# Mutating a nanobody against a gammaproteobacterial esterase

The target is an esterase from Gammaproteobacteria.

Target sequence: MKFSILISILFSSLSFAGEVYDKFPEQIEANEKYVFYSHGFIVEGTNPTPKNERWGVYEFPAIKKSLADSQYNLIAYHRPKGTDPFVHAKSLASDVRKLLKKGVAANHITIIGFSRGAFITSLTSHYLEETPVNTVLLAGCGRIVSNKYSDIKINGDFLSIYETTDGAATCEILRNRSPKLTSFDEISITTGEEHGAFYRPITEWVVPLKKWVVEKSS

Starting nanobody, numbered sequentially along the chain: EVQLVESGGGLVQPGGSLRLSCAASGRTDEAFENGWFRQAPGQEREFVALIIVQTGRTDYSDSAKGRFTISRDNAKNTVYLQMNSLKPEDTGVYFCAARVWPDGPFDYWGQGTQVTVSS

The structures and all effects on binding are computed predictions, not measurements.

## Asp29Glu

I expect Asp29Glu to strengthen binding. In the binder's CDR1, Asp29 lies against the target's Asn147 and Lys148. Glu29 stays on Asn147 and gains a hydrogen bond from its backbone to Arg143, so the longer side chain may let the loop sit better. This mutant becomes the parent, the best design so far, on which the next is built.

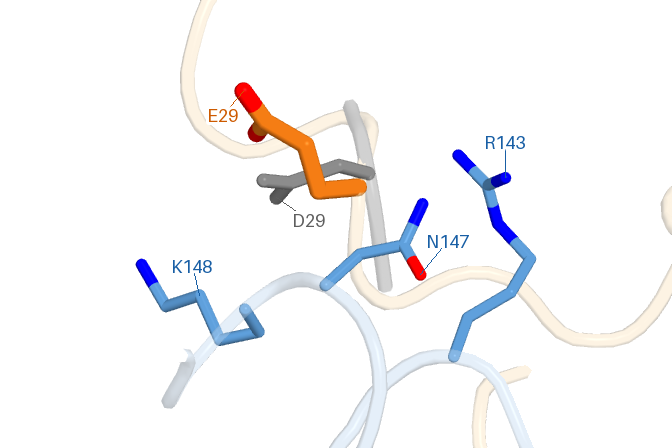
Asp29Glu beside target Arg143, Asn147 and Lys148, with the old side chain gray, the new one orange and target residues blue. These views use one predicted model apiece and draw its polar contacts as dashes; a bond that most other predictions lack is treated as absent in the text.

## Val53Ala

Val53Ala is predicted to bind more loosely than the parent. Both side chains touch the target's Arg143 from CDR2, but alanine presumably covers less of it. Valine stays.

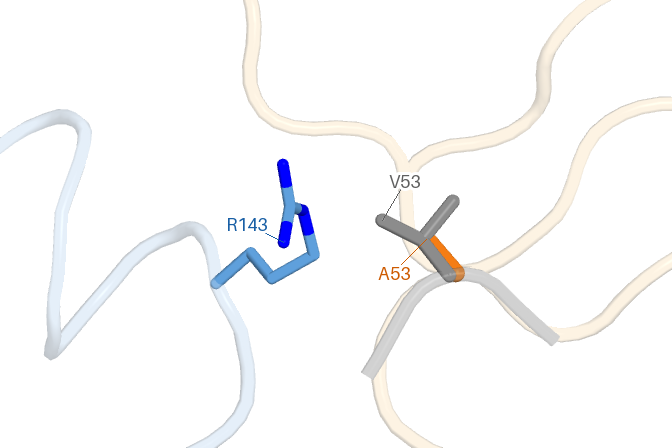
Val53Ala beside target Arg143.

## Asp103Leu

Asp103Leu yields a binder predicted to grip much less firmly. In CDR3, Asp103 rests against the target's Ile42 and Tyr199 and hydrogen-bonds to the tyrosine. Leucine is similar in size but cannot make that bond, and the mutant has no reliable placement on the target. We keep aspartate.

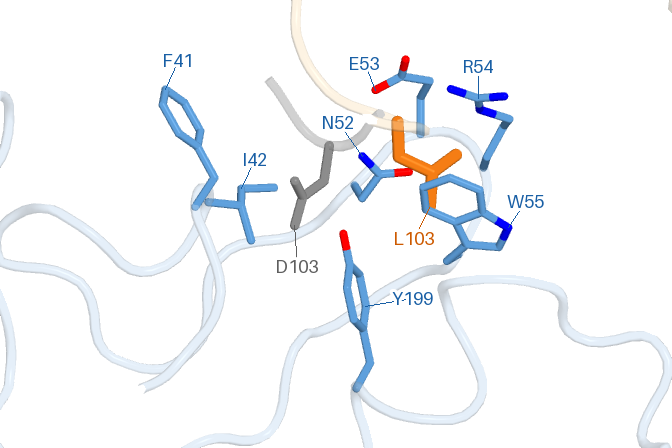
Asp103Leu, overlaid on the parent's pose, near target Ile42 and Tyr199.

## Trp101Leu + Pro105Ala

Trp101Leu + Pro105Ala is expected to make a far looser binder. Trp101 nestles among the target's Phe41, Ser115, Arg116, Phe119 and Ile144, while Pro105 also leans on Phe41. No convincing complex emerges for the mutant. Losing the aromatic ring or the proline's rigidity could each be responsible, and neither mutation is kept.

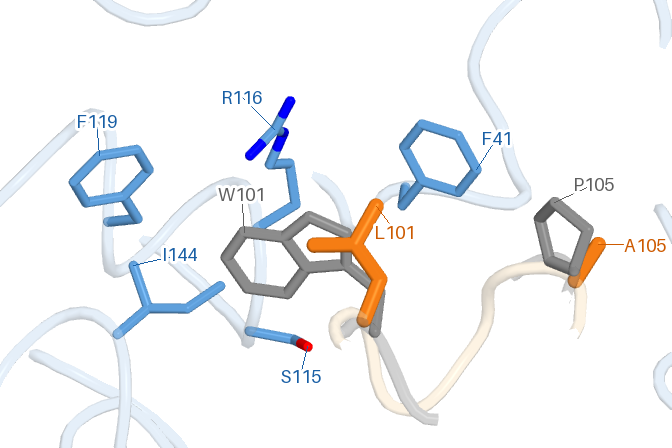
Trp101Leu + Pro105Ala near target Phe41, Arg116, Phe119 and Ile144.

## Trp101Phe

For Trp101Phe, the predicted outcome is improved engagement. Phe101 touches the same target residues as the tryptophan, although the binder's Thr28 loses its backbone hydrogen bond to target Arg143. The contacts don't explain the gain; perhaps the smaller ring fits this largely hydrophobic pocket more comfortably. This is the new parent.

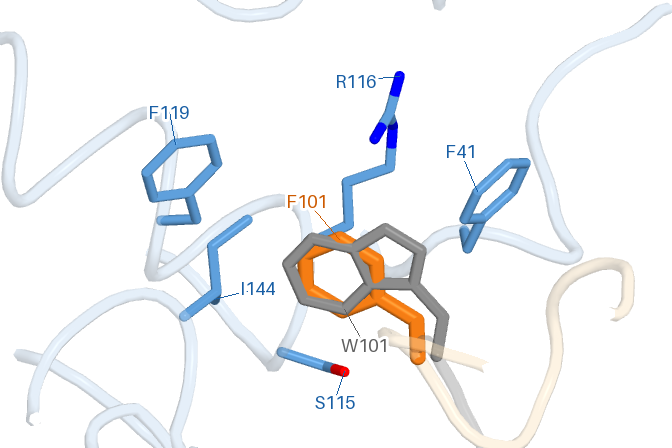
Trp101Phe among target Phe41, Ser115, Arg116, Phe119 and Ile144.

## Glu29Pro + Glu33Gln

With Glu29Pro + Glu33Gln installed, the binder is expected to be far inferior, and its position on the target becomes uncertain. Proline constrains the backbone that bonds to the target's Arg143, while glutamine removes the charge behind Glu33's salt bridge to target Arg54. Either could hurt, and the parent stands.

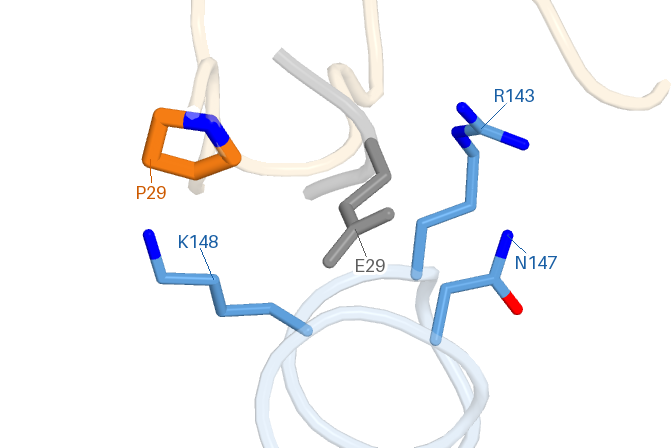
Glu29Pro, overlaid on the parent's pose, near target Arg143, Asn147 and Lys148.

## Phe32Leu + Pro102Ala

My prediction is that Phe32Leu + Pro102Ala greatly weakens binding. Phe32 covers the target's Gly167 and Ala168, whereas leucine reaches only Gly167. Ala102 retains proline's contacts with target Trp55 and His195 but loses the backbone hydrogen bond to Arg54. The binder's Val53 also leaves target Arg143, suggesting a wider shift. Both mutations are dropped.

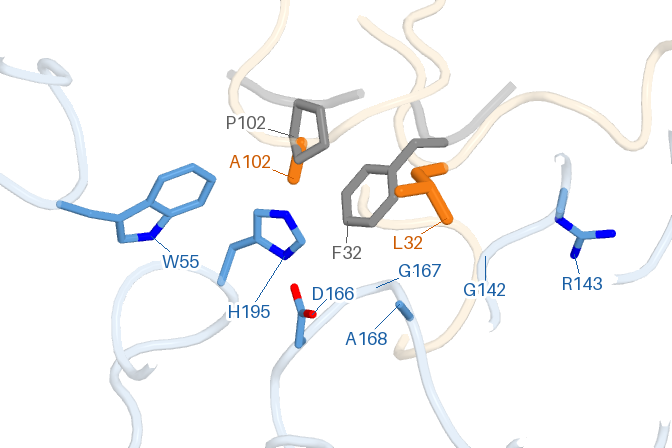
Phe32Leu + Pro102Ala near target Trp55, Gly167, Ala168 and His195.

## Glu30Asp + Phe32Tyr

Glu30Asp + Phe32Tyr is predicted to bind more tightly than the parent. Asp30 keeps the packing against the target's Ile144 and Lys148 and forms a salt bridge with the lysine. Tyr32, which adds a hydroxyl to the ring, hydrogen-bonds to target Asp166 and the backbone of Gly167. The binder's Gln54 also comes to rest on target Ala169. Both mutations add plausible polar interactions, so I cannot divide the credit, and they go forward together.

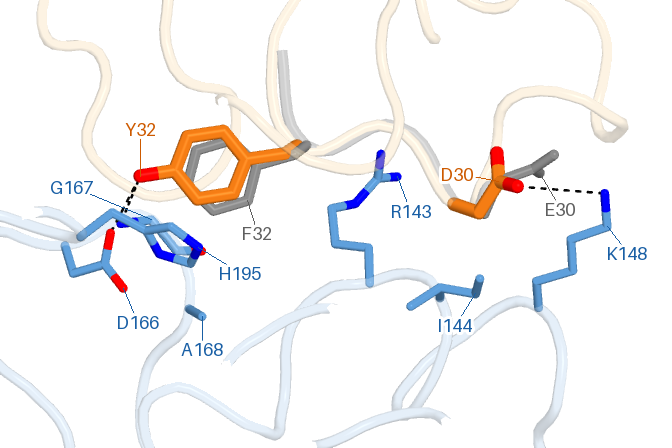
Glu30Asp + Phe32Tyr near target Ile144, Lys148, Asp166 and Gly167.

## Asp30Glu + Ala31Ile

Asp30Glu + Ala31Ile is expected to grip the target much less firmly. Glu30 keeps the salt bridge to the target's Lys148 but leaves Ile144, and Ile31 preserves alanine's backbone bond to Arg143. Next door, the binder's Glu29 comes away from target Asn147 and Lys148. The added bulk may displace CDR1, though neither mutation is tested alone here. The parent is unchanged.

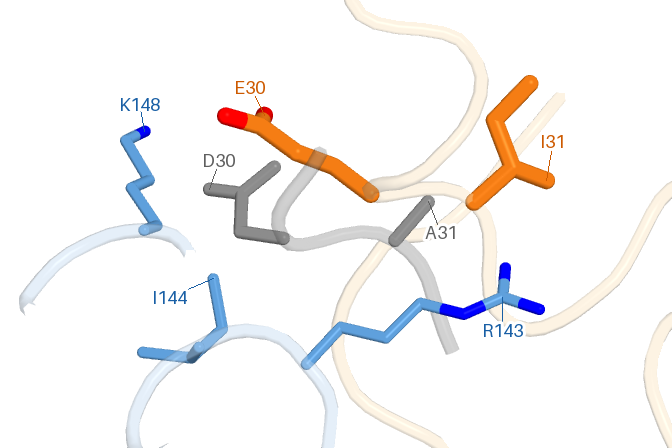
Asp30Glu + Ala31Ile beside target Arg143, Ile144 and Lys148.

## Phe101Asp

Phe101Asp is predicted to make the binder far looser. Aspartate gains a salt bridge to the target's Arg116 and still touches Phe41, but gives up Ser115, Phe119 and Ile144. An ion pair seems a poor substitute for a ring that fills this pocket, so phenylalanine stays.

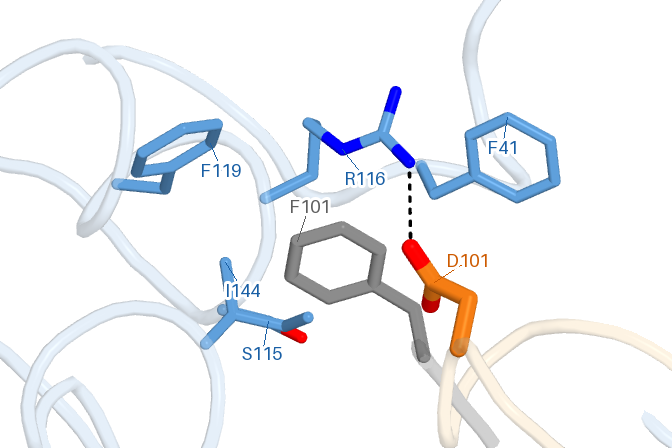
Phe101Asp among target Phe41, Arg116, Phe119 and Ile144.

## Tyr32Lys

The computed outcome of Tyr32Lys is a large loss of engagement. Lysine might in principle pair with the target's Asp166, but the mutant finds no dependable binding position. A flexible cation probably cannot replace a flat ring lying on Gly167, and we retain tyrosine.

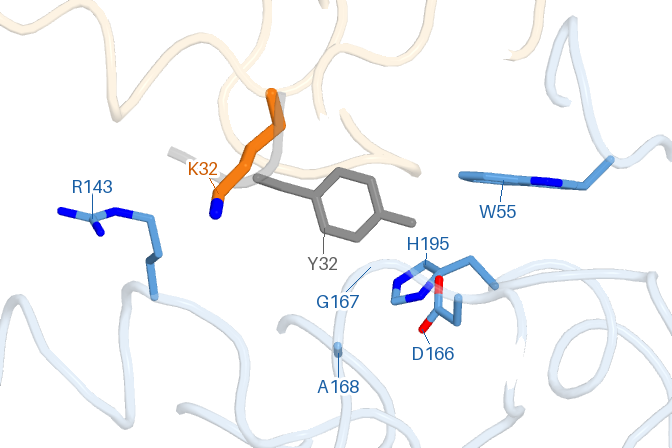
Tyr32Lys near target Asp166, Gly167 and Ala168.

## Asp103Ala

With Asp103Ala installed, the binder is predicted to be much poorer, with no trustworthy model of the complex. Alanine, like leucine, cannot hydrogen-bond to the target's Tyr199. Since small and large nonpolar replacements both fare badly, the carboxylate is probably what matters, and it stays.

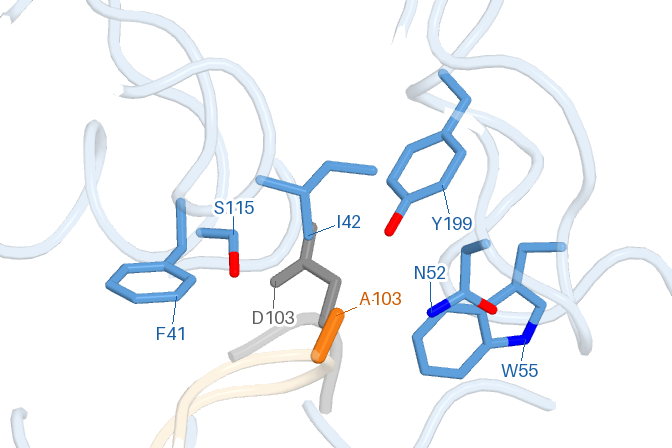
Asp103Ala near target Ile42 and Tyr199.

## Arg99Lys

I expect Arg99Lys to weaken binding sharply. Either side chain puts a positive CDR3 charge near the target's Arg54, so the local contacts don't explain it. Elsewhere, the binder's Phe101 loses target Phe41, and its Gln54 loses target Ala169. Arginine may help hold the loops in shape, and it is retained.

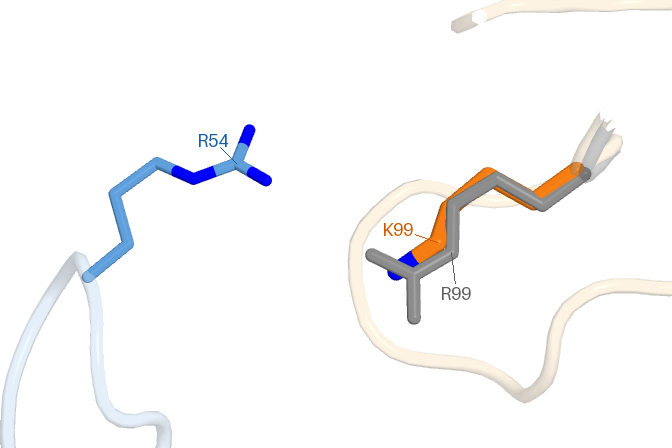
Arg99Lys beside target Arg54.

## Asp30Pro

Asp30Pro is predicted to bind about as well as the parent. Proline keeps the packing on the target's Ile144 and Lys148 without the salt bridge. Meanwhile the binder's Glu29 trades target Asn147 and Lys148 for a salt bridge to Arg143, which may compensate. Charge at position 30 therefore looks dispensable, but with no gain, Asp30 stays.

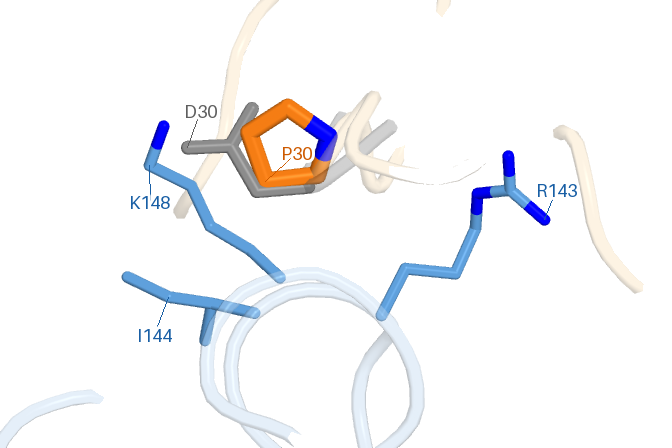
Asp30Pro beside target Arg143, Ile144 and Lys148.

## Glu29Ser + Glu33Asp

Glu29Ser + Glu33Asp gives a much weaker predicted grip. Ser29 only grazes the target's Arg143 and leaves Asn147 and Lys148. Asp33, apparently too short, loses the salt bridge to target Arg54. The binder's Asp30 and Ala31 also lose their bonds to target Lys148 and Arg143, respectively. With CDR1 loosened at several points, neither mutation can be singled out, and both are discarded.

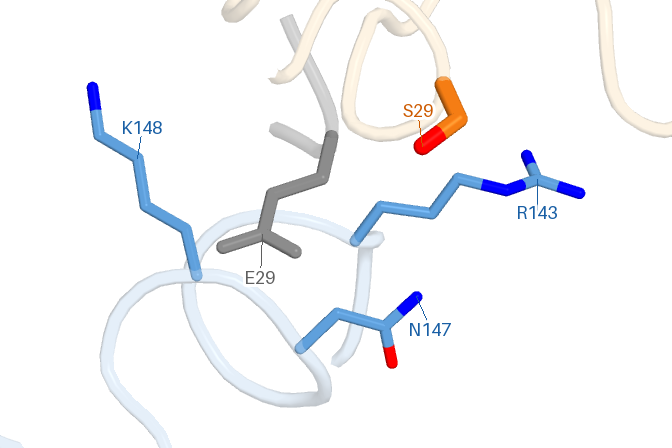
Glu29Ser near target Arg143, Asn147 and Lys148.

## Glu29Pro

Glu29Pro alone is expected to make a looser binder. Pro29 has no lasting contact with the target, and the binder's Ala31 loses its backbone bond to target Arg143. Asp30 switches its salt bridge from target Lys148 to Arg143 and leaves Ile144. The penalty is milder than with Glu33Gln alongside, hinting that Glu33 matters too, although the parents differ. We keep Glu29.

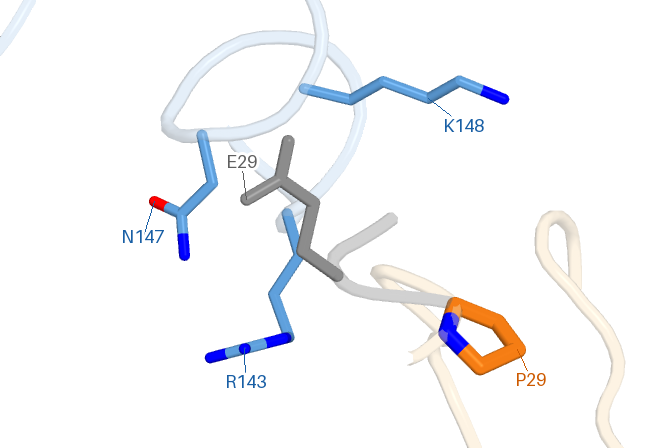
Glu29Pro beside target Arg143, Asn147 and Lys148.

## Asp30Ser + Phe101Trp

The modelled outcome of Asp30Ser + Phe101Trp is a loss of engagement. Ser30 leaves the target's Ile144 and Lys148 for Arg143, and the binder's Glu29 slips off Asn147 and Lys148. Trp101 contacts the same pocket residues as phenylalanine. The result agrees with the earlier preference for Phe101, but serine may contribute, and neither mutation is kept.

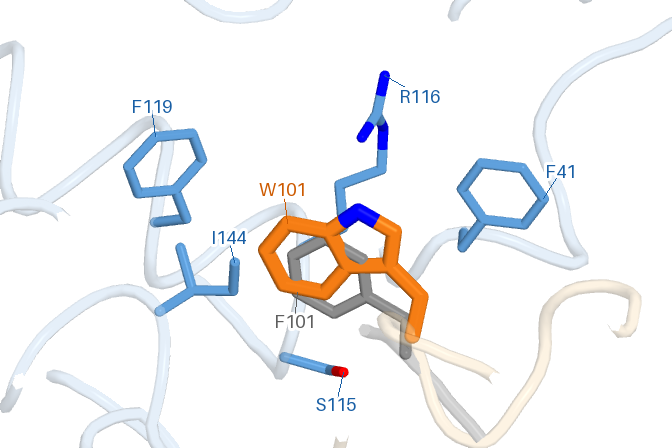
Phe101Trp among target Phe41, Ser115, Arg116, Phe119 and Ile144.

## Ala31Val + Val100Leu

With Ala31Val + Val100Leu installed, the binder is expected to prove far inferior. Val31 keeps the backbone bond to the target's Arg143, and Leu100 in CDR3 still touches Ile144. However, the binder's Asp30 loses both target Ile144 and its salt bridge to Lys148. I suspect crowding around this helix from one or both larger side chains. The parent stands.

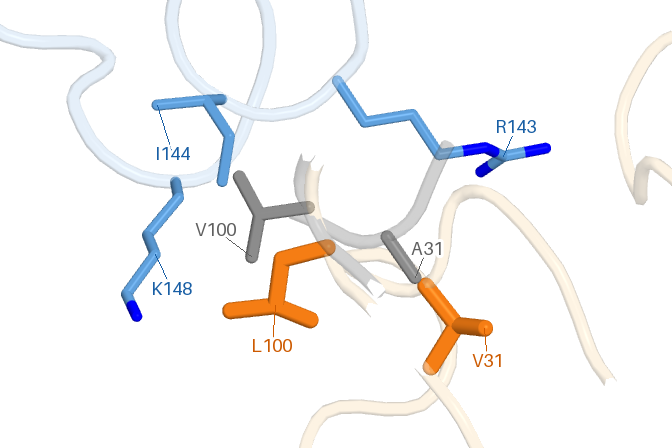
Ala31Val + Val100Leu near target Arg143, Ile144 and Lys148.

## What the target wants from a binder

The best design carries Asp29Glu + Glu30Asp + Phe32Tyr + Trp101Phe. It has a confidently modelled interface and is predicted to bind far better than the starting nanobody.

Final sequence: EVQLVESGGGLVQPGGSLRLSCAASGRTEDAYENGWFRQAPGQEREFVALIIVQTGRTDYSDSAKGRFTISRDNAKNTVYLQMNSLKPEDTGVYFCAARVFPDGPFDYWGQGTQVTVSS

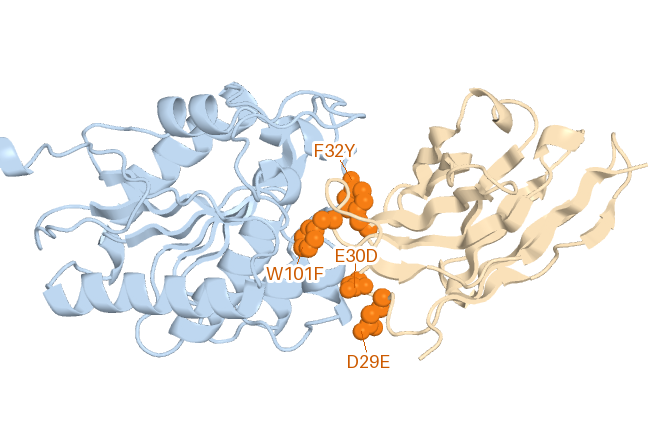
The final complex, with the target pale blue, the binder pale orange and the mutated side chains as orange spheres.

In CDR3, the predictions favor an aromatic ring at 101, phenylalanine over tryptophan, in the target pocket around Phe41, Phe119 and Ile144. They also favor Asp103 bonding to target Tyr199, and arginine over lysine at 99. In CDR2, valine suits target Arg143 better than alanine does.

In CDR1, they favor Glu29 and a compact residue at 30, aspartate or proline, along the target's Arg143 to Lys148 stretch. Tyr32 on target Asp166 and Gly167, and Glu33 reaching target Arg54, complete the preferred loop, though the evidence for these comes largely from double mutants.

The predictions argue against aspartate at 101, nonpolar residues at 103, lysine at 32 and proline at 29. Enlarging Ala31 or Val100 and replacing Pro102 or Pro105 also look risky, but were tried only in pairs. Overall, preserving the fit of the loops appears to count for more than adding a salt bridge.